Biochemist: How does a small protein grip a stretch of β-sheet where arginines and lysines lie among hydrophobic side chains? The target is a T9SS type A sorting domain-containing protein from Aquimarina sp. RZ0, possibly just one domain of it, and the design is a 65-residue minibinder.

Target: MLMFVLYIIDNNDTFDGINIYPNPIISTISISLEEINDSSVQIMNIIGNVIIDKKMESKMTHIDLQDMPKGMYLMRIRSNNKTVIKKVIKE

Starting design: SKEEEEKANDLLILQLLKEKLPKADFNKPILIEPFDNGKYKIIRFEGKIYVYDVKEKKLYFFGKQ

The predicted pose of the binder on its target:
């Protein structure tokens, strides 16, 4: 256990290259990935109910959120079994 | 389903982080990846590393990056 955990600390680049912008979101959010392999994005309300669920088929994905109510949401991006979760704000 | 189970684990990790770090900025990304064939998940958030035990559904602070 300890040796594996020390390995993980030393290897903190295991899923880089995901860029999400802008935040706050006015109308469109853009997501760029360095690799496409079984990649998807979900946007959820704060309770975890999925509002948008989109398969990402290119390294650049644009999602039109113009009609979404203003407020706080959760974004969950999965790629290569790696996950990024962050809060996003729709204005 | 397996995807629903993974989403549930990811949302639980978020909730456990909020309990451990109630003043942290969750606009910042939480990076989650599997470890040891999925028995654990490694979480990187705000310069810290946590280990999530998938079976126990518990989050442990491990150290700083």

Structural biologist: All the structures and binding changes here are computed, not measured. At the start, the binder's first helix offers Glu3, Glu6 and Asp10 to the target's Arg76 and Arg78. On its first strand, Ile30 and Ile32 make backbone hydrogen bonds with target Ile85 and Thr83.

Biochemist: Does the first step, K28G+P34E, improve complementarity at the interface?

Structural biologist: Yes, predicted binding improves greatly, and this becomes the current lead. Binder Pro34 rests against target Asn81, and Glu34 adds a backbone hydrogen bond there, plausibly because it has the amide hydrogen proline lacks. Binder loop position 28 only grazes the target either way, but nearby Asp25 and Asn27 gain hydrogen bonds to target Lys87. Some helix packing is lost. Neither edit can be credited alone.

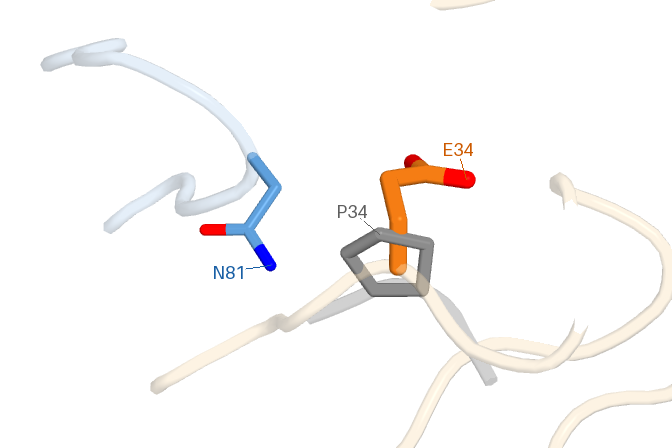
P34E beside target Asn81, with the old side chain gray, the new one orange and target residues blue. Only one of the repeated predictions is pictured each time, with dashes for its possible hydrogen bonds; the discussion ignores those that don't recur across predictions.

Biochemist: If the current lead acquires L11F+E33Q, which way does binding move?

Structural biologist: Sharply downward, in the prediction. Binder Phe11 presses on target Met44 and Leu74, which leucine only brushes, while Gln33 loses glutamate's hydrogen bond to target Asn81. Binder Lys7 and Leu14 lose contacts too, so the larger ring may displace its helix neighbours.

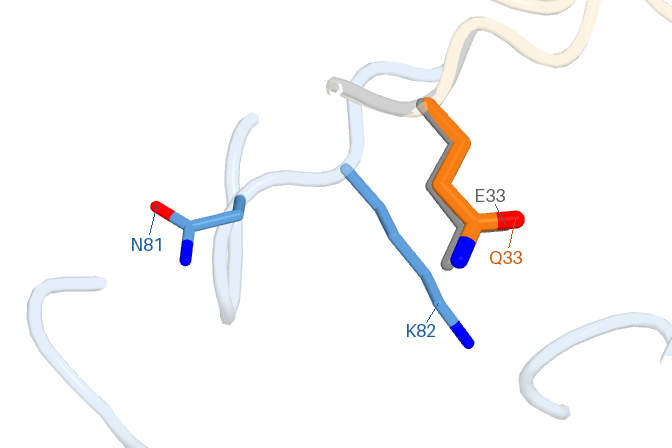
E33Q with target Asn81 and Lys82.

Biochemist: Is the P29M+I32Y variant predicted to be the better binder?

Structural biologist: No, predicted far worse. In the lead, binder Pro29 lies against target Phe15 and Lys86, and Ile32 pairs with target Thr83. The variant cannot be placed reliably, so a loosened loop or a crowded strand is only a guess.

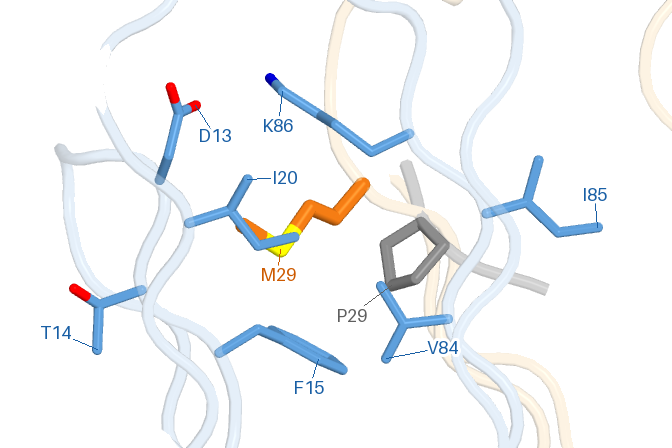
P29M among target residues including Phe15, Val84 and Lys86.

Biochemist: What's the likely effect of K7V+D10S?

Structural biologist: A large predicted loss in binding. Binder Lys7 lies along target Met44 and Arg76 and hydrogen-bonds to the target's Gly48 backbone, while binder Asp10 forms a salt bridge with that arginine. No dependable complex emerges. Valine presumably lacks the reach and the side-chain donor, and serine the charge.

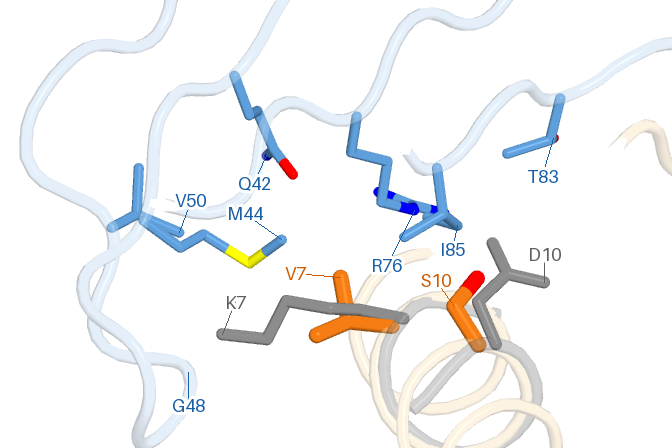
K7V+D10S with target Met44, Gly48, Val50 and Arg76.

Biochemist: I need a binder at least as good as the current lead. Does F26E+P29Q clear that bar?

Structural biologist: No, it is predicted to fall far short. Binder position 26 skims target Lys87 before and after. Binder Gln29 keeps proline's contact with target Lys86 but trades Phe15 for Val84, and binder Asn27 loses its hydrogen bond to target Lys87. The loop may need proline's rigidity, phenylalanine's bulk, or both.

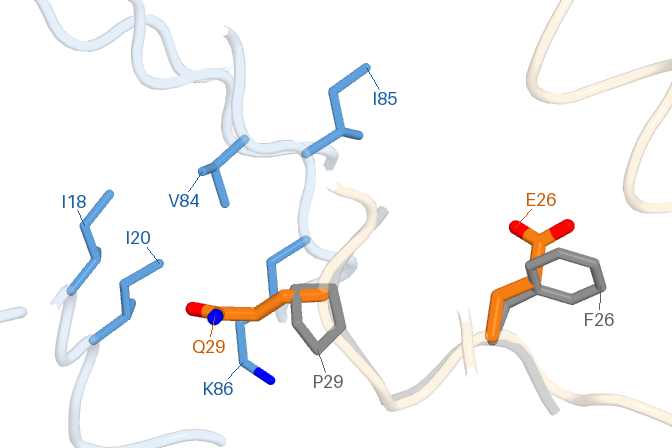
F26E+P29Q with target Val84, Ile85 and Lys86.

Biochemist: Is E3D+G28W likely to strengthen binding?

Structural biologist: No, it is expected to weaken it greatly. Binder Asp3 keeps glutamate's links to target Gln42, Arg76 and Arg78. Binder Trp28 brushes target Ile85 where glycine brushes Lys86, and binder Asp25 loses its backbone bond to target Lys87. These small shifts hardly explain the drop, though tryptophan may resist a loop shape that glycine allows.

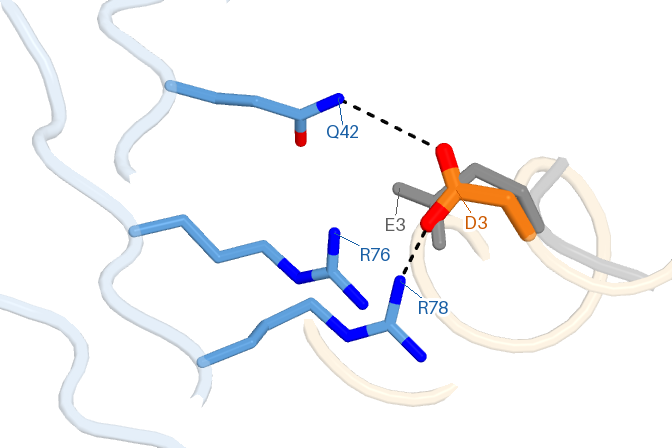
E3D with target Gln42, Arg76 and Arg78.

Biochemist: Does E6L+I32K make the interface more complementary?

Structural biologist: No, modelled binding worsens greatly, and the variant has no trustworthy placement. Binder Glu6 only grazes the target's arginines in this lead, whereas Ile32 sits in the paired strand against target Thr83. Removing an acid and adding a lysine probably suits this positively charged patch poorly.

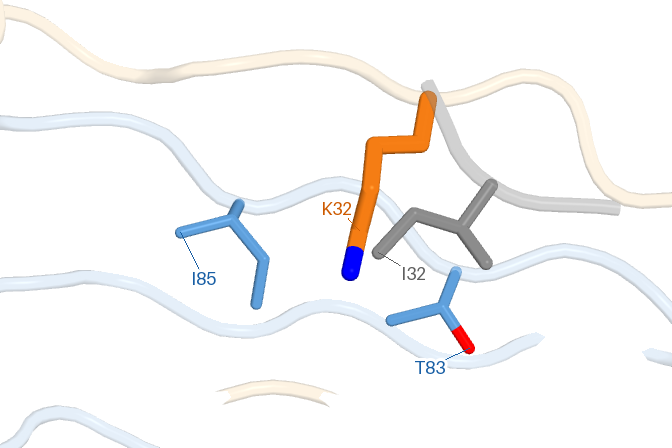
I32K with target Thr83 and Ile85.

Biochemist: Suppose the current lead takes on D25L+K64Q. Where does binding go?

Structural biologist: Upward, by the prediction, and both edits carry forward into the current lead. Binder Leu25 keeps aspartate's hydrogen bond to target Lys87, since it comes from the loop's backbone. Binder position 64, on the fourth strand, has no lasting target contact as either residue. The contacts don't explain the gain.

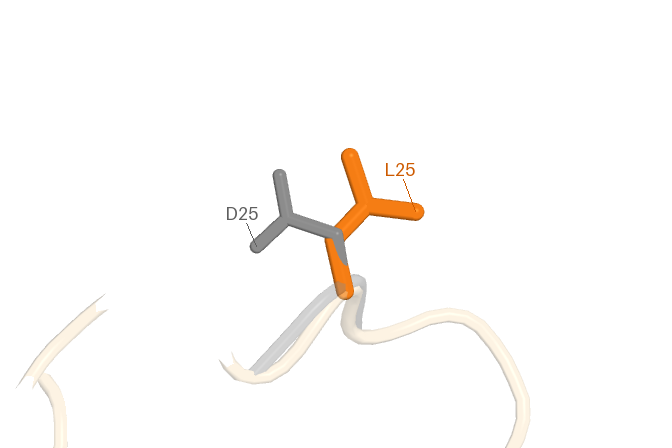
D25L, with no target residue near enough to be drawn.

Biochemist: Does P29L+L31P come out as the better binder?

Structural biologist: No, it is predicted to be much worse, with no reliable bound structure. In the lead, binder Pro29 meets target Phe15 and Lys86, and Leu31 meets target Asp16 and Val84. A proline between the binder's backbone-bonded Ile30 and Ile32 could distort the strand, although the loop edit may also contribute.

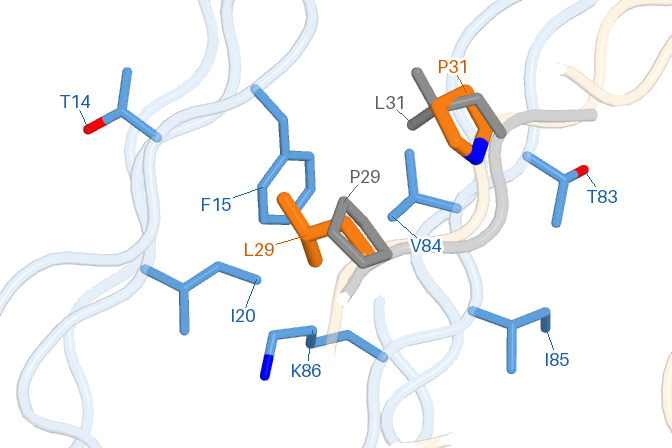
P29L+L31P with target Phe15, Val84 and Lys86.

Biochemist: What should I expect from E6N+D10T?

Structural biologist: A steep fall in computed binding. Binder Glu6 now rests against target Arg78, and Asp10 pairs its charge with target Arg76. The variant's position is uncertain, but neutralizing both acids plausibly weakens the helix's attraction to those arginines.

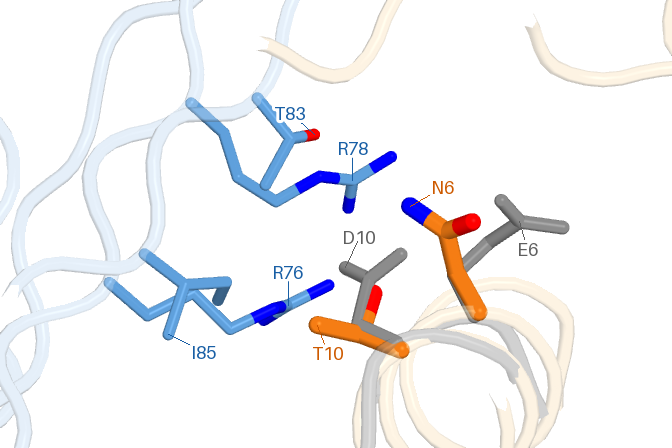
E6N+D10T with target Arg76 and Arg78.

Biochemist: Does L11F+I30M at least match the current lead?

Structural biologist: No, its predicted binding is far below it. Binder Phe11 turns leucine's light touches on target Gly48 and Leu74 into packing, and Met30 keeps isoleucine's backbone bond and packing with target Ile85. However, binder Glu3, Lys7 and Pro29 lose target Gln42, Val50 and Phe15, respectively. Both Phe11 variants shed helix contacts, which suggests crowding, though neither isolates that edit.

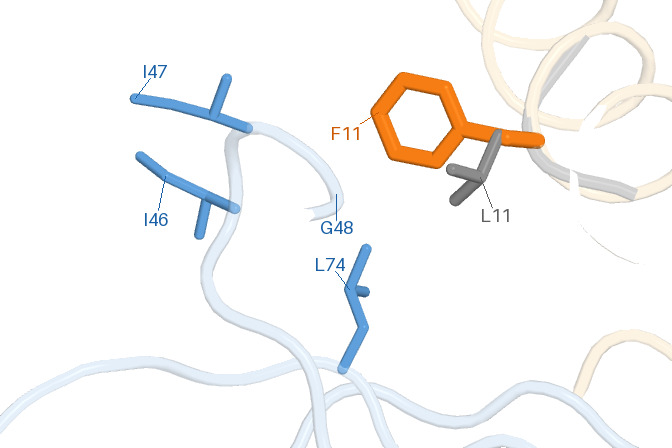
L11F with target Ile46, Ile47, Gly48 and Leu74.

Biochemist: Is E6W+D10I likely to tighten binding?

Structural biologist: No, the prediction is much weaker binding, without a well-defined complex. The binder acids facing target Arg78 and Arg76 both become hydrophobic. Tryptophan can stack on arginine, but isoleucine cannot replace the salt bridge made by binder Asp10, which may be the greater cost.

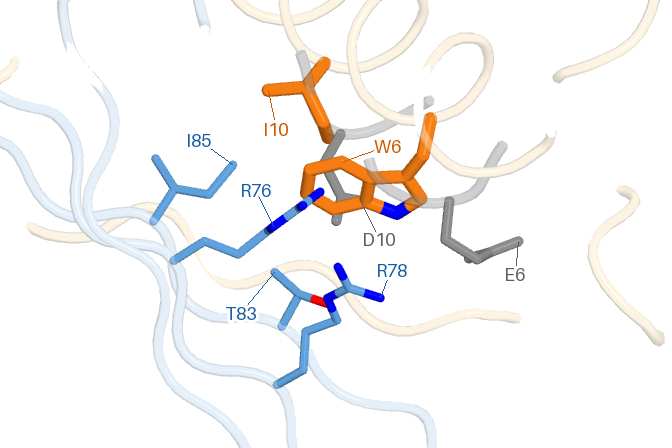
E6W+D10I with target Arg76, Arg78, Thr83 and Ile85.

Biochemist: Does E6N+L31P improve the fit to the target?

Structural biologist: No, predicted binding worsens sharply. The binder gives up Glu6, which lies against target Arg78, and Leu31, which lies against target Asp16 and Val84. No convincing arrangement emerges. As with the earlier Pro31 variant, I suspect disrupted strand pairing.

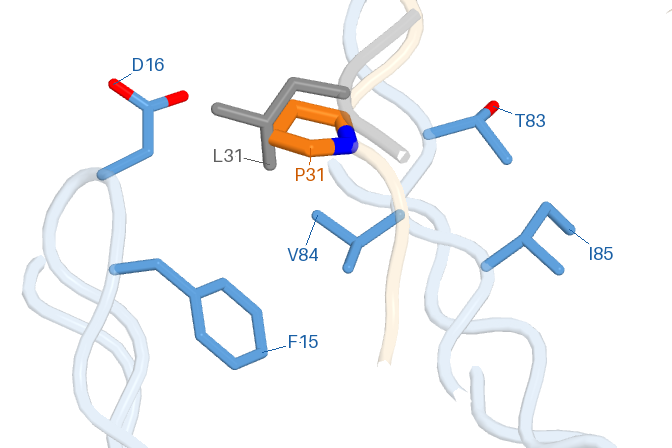
L31P with target Phe15, Asp16 and Val84.

Biochemist: If the current lead acquires E6N+L12A, which direction does binding take?

Structural biologist: Probably neither; the prediction stays about flat, and the lead is kept. Binder Asn6 leaves target Arg78 and just brushes Arg76, while binder position 12 has no steady contact as leucine or alanine. A few other contacts lapse, including binder Glu3's with target Gln42. Since E6N seems tolerable here, suspicion in its earlier pairings shifts toward D10T and L31P.

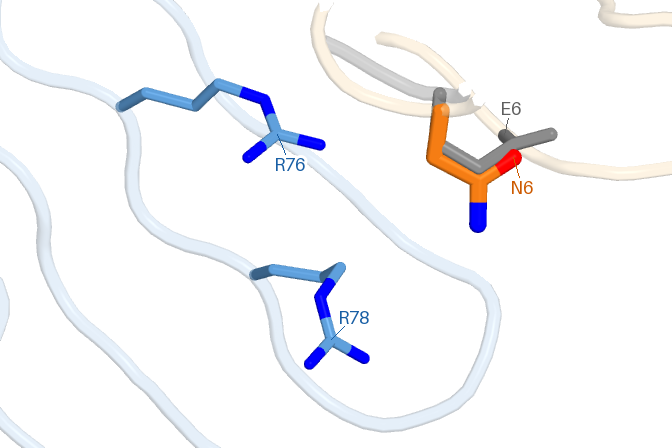
E6N with target Arg76 and Arg78.

Biochemist: Is D10Q+P29T predicted to bind better?

Structural biologist: No, predicted far worse, and its contacts cannot be read with confidence. Glutamine lacks the charge that binder Asp10 offers target Arg76, and threonine lacks the ring that binder Pro29 sets against target Phe15 and Lys86. Either could be responsible.

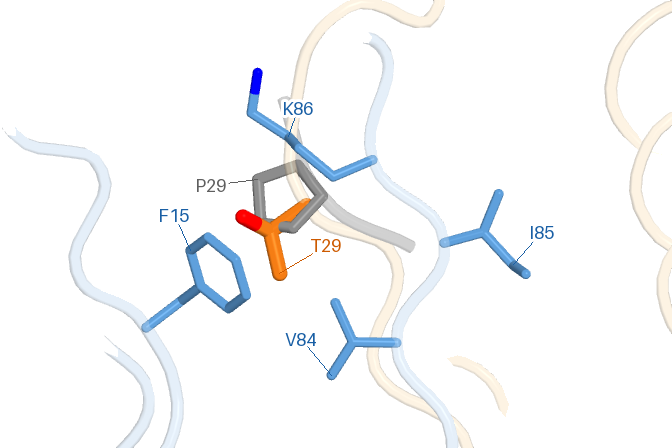
P29T with target Phe15, Val84, Ile85 and Lys86.

Biochemist: What is N9M+I49V likely to do?

Structural biologist: Cause a large loss in modelled binding. Binder position 9, on the first helix, makes no lasting contact either way. On the third strand, Val49 gains a contact with target Ile9 that isoleucine lacks. Meanwhile binder Pro29, Ile30 and Leu31 lose packing with target Lys86, Ile85 and Asp16, and other contacts form. The binder's sheet may settle differently, but the cause is unclear.

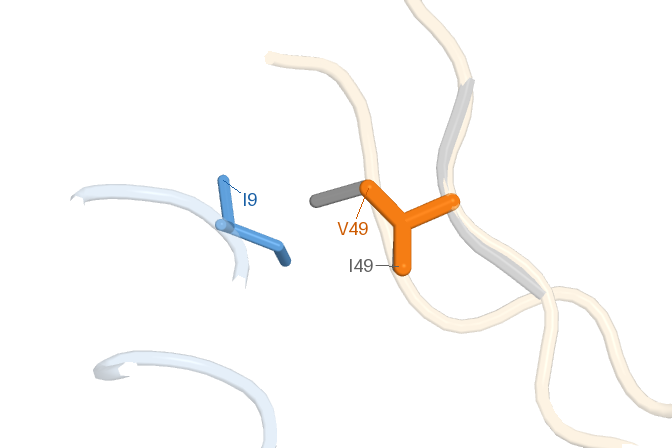
I49V with target Ile9.

Biochemist: Is I30T+E33M at least as good as the current lead?

Structural biologist: No, it is predicted to miss by a wide margin, with no dependable placement. Binder Ile30 both hydrogen-bonds to and packs against target Ile85, and Glu33 lies against target Lys82. Threonine offers less hydrophobic surface and methionine removes a charge beside that lysine, so both could hurt.

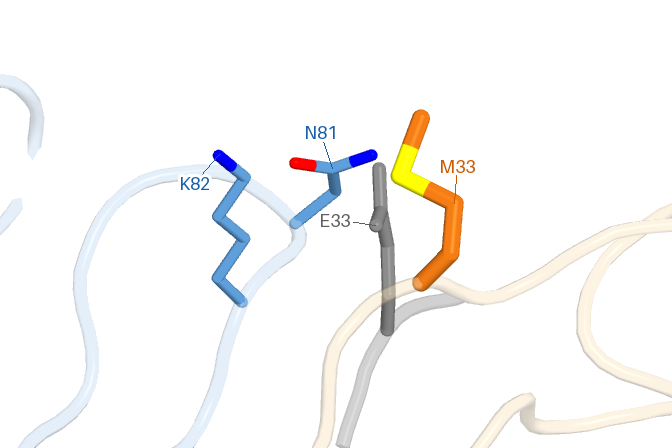
E33M with target Asn81 and Lys82.

Biochemist: Which design comes out best overall?

Structural biologist: The one carrying K28G+P34E and D25L+K64Q. It is predicted to bind far better than the start, with a confidently modelled interface.

Final design: SKEEEEKANDLLILQLLKEKLPKALFNGPILIEEFDNGKYKIIRFEGKIYVYDVKEKKLYFFGQQ

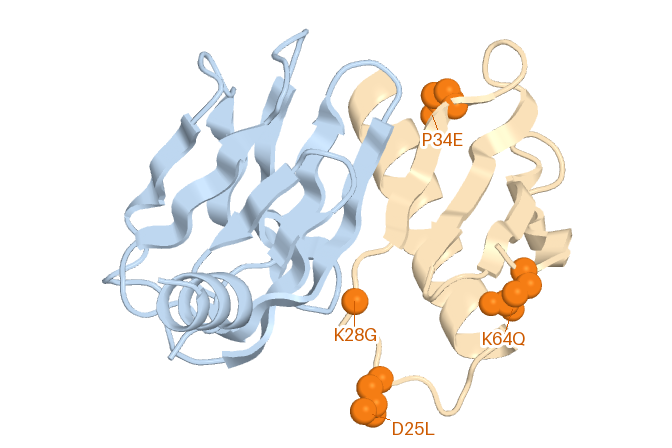
The whole final complex, with the target pale blue, the binder pale orange and side chains that differ from the start as orange spheres.

Biochemist: So what does this target want from a binder?

Structural biologist: The predictions favor a strand that pairs with the target's backbone, joining binder Ile30, Ile32 and Glu34 to target Ile85, Thr83 and Asn81. They favor keeping hydrophobic side chains at binder positions 30 to 32, and Glu33 beside target Lys82. In the preceding binder loop, the preferred design has a flexible Gly28 and a rigid Pro29, the latter against target Phe15 and Lys86, with binder positions 25 and 27 hydrogen-bonding to target Lys87.

On the binder's helix, they favor acids at positions 3 and 10 facing the target's arginines, a long Lys7 reaching the target's Gly48 backbone, and leucines at 11 and 14 near target Leu74. Binder position 6 appears able to do without its charge.

Because every step pairs its edits, these preferences are inferences. With that caution, the predictions argue against proline in the binder's pairing strand, neutralizing its Asp10, replacing its Pro29, or putting large aromatics at its positions 11 and 28.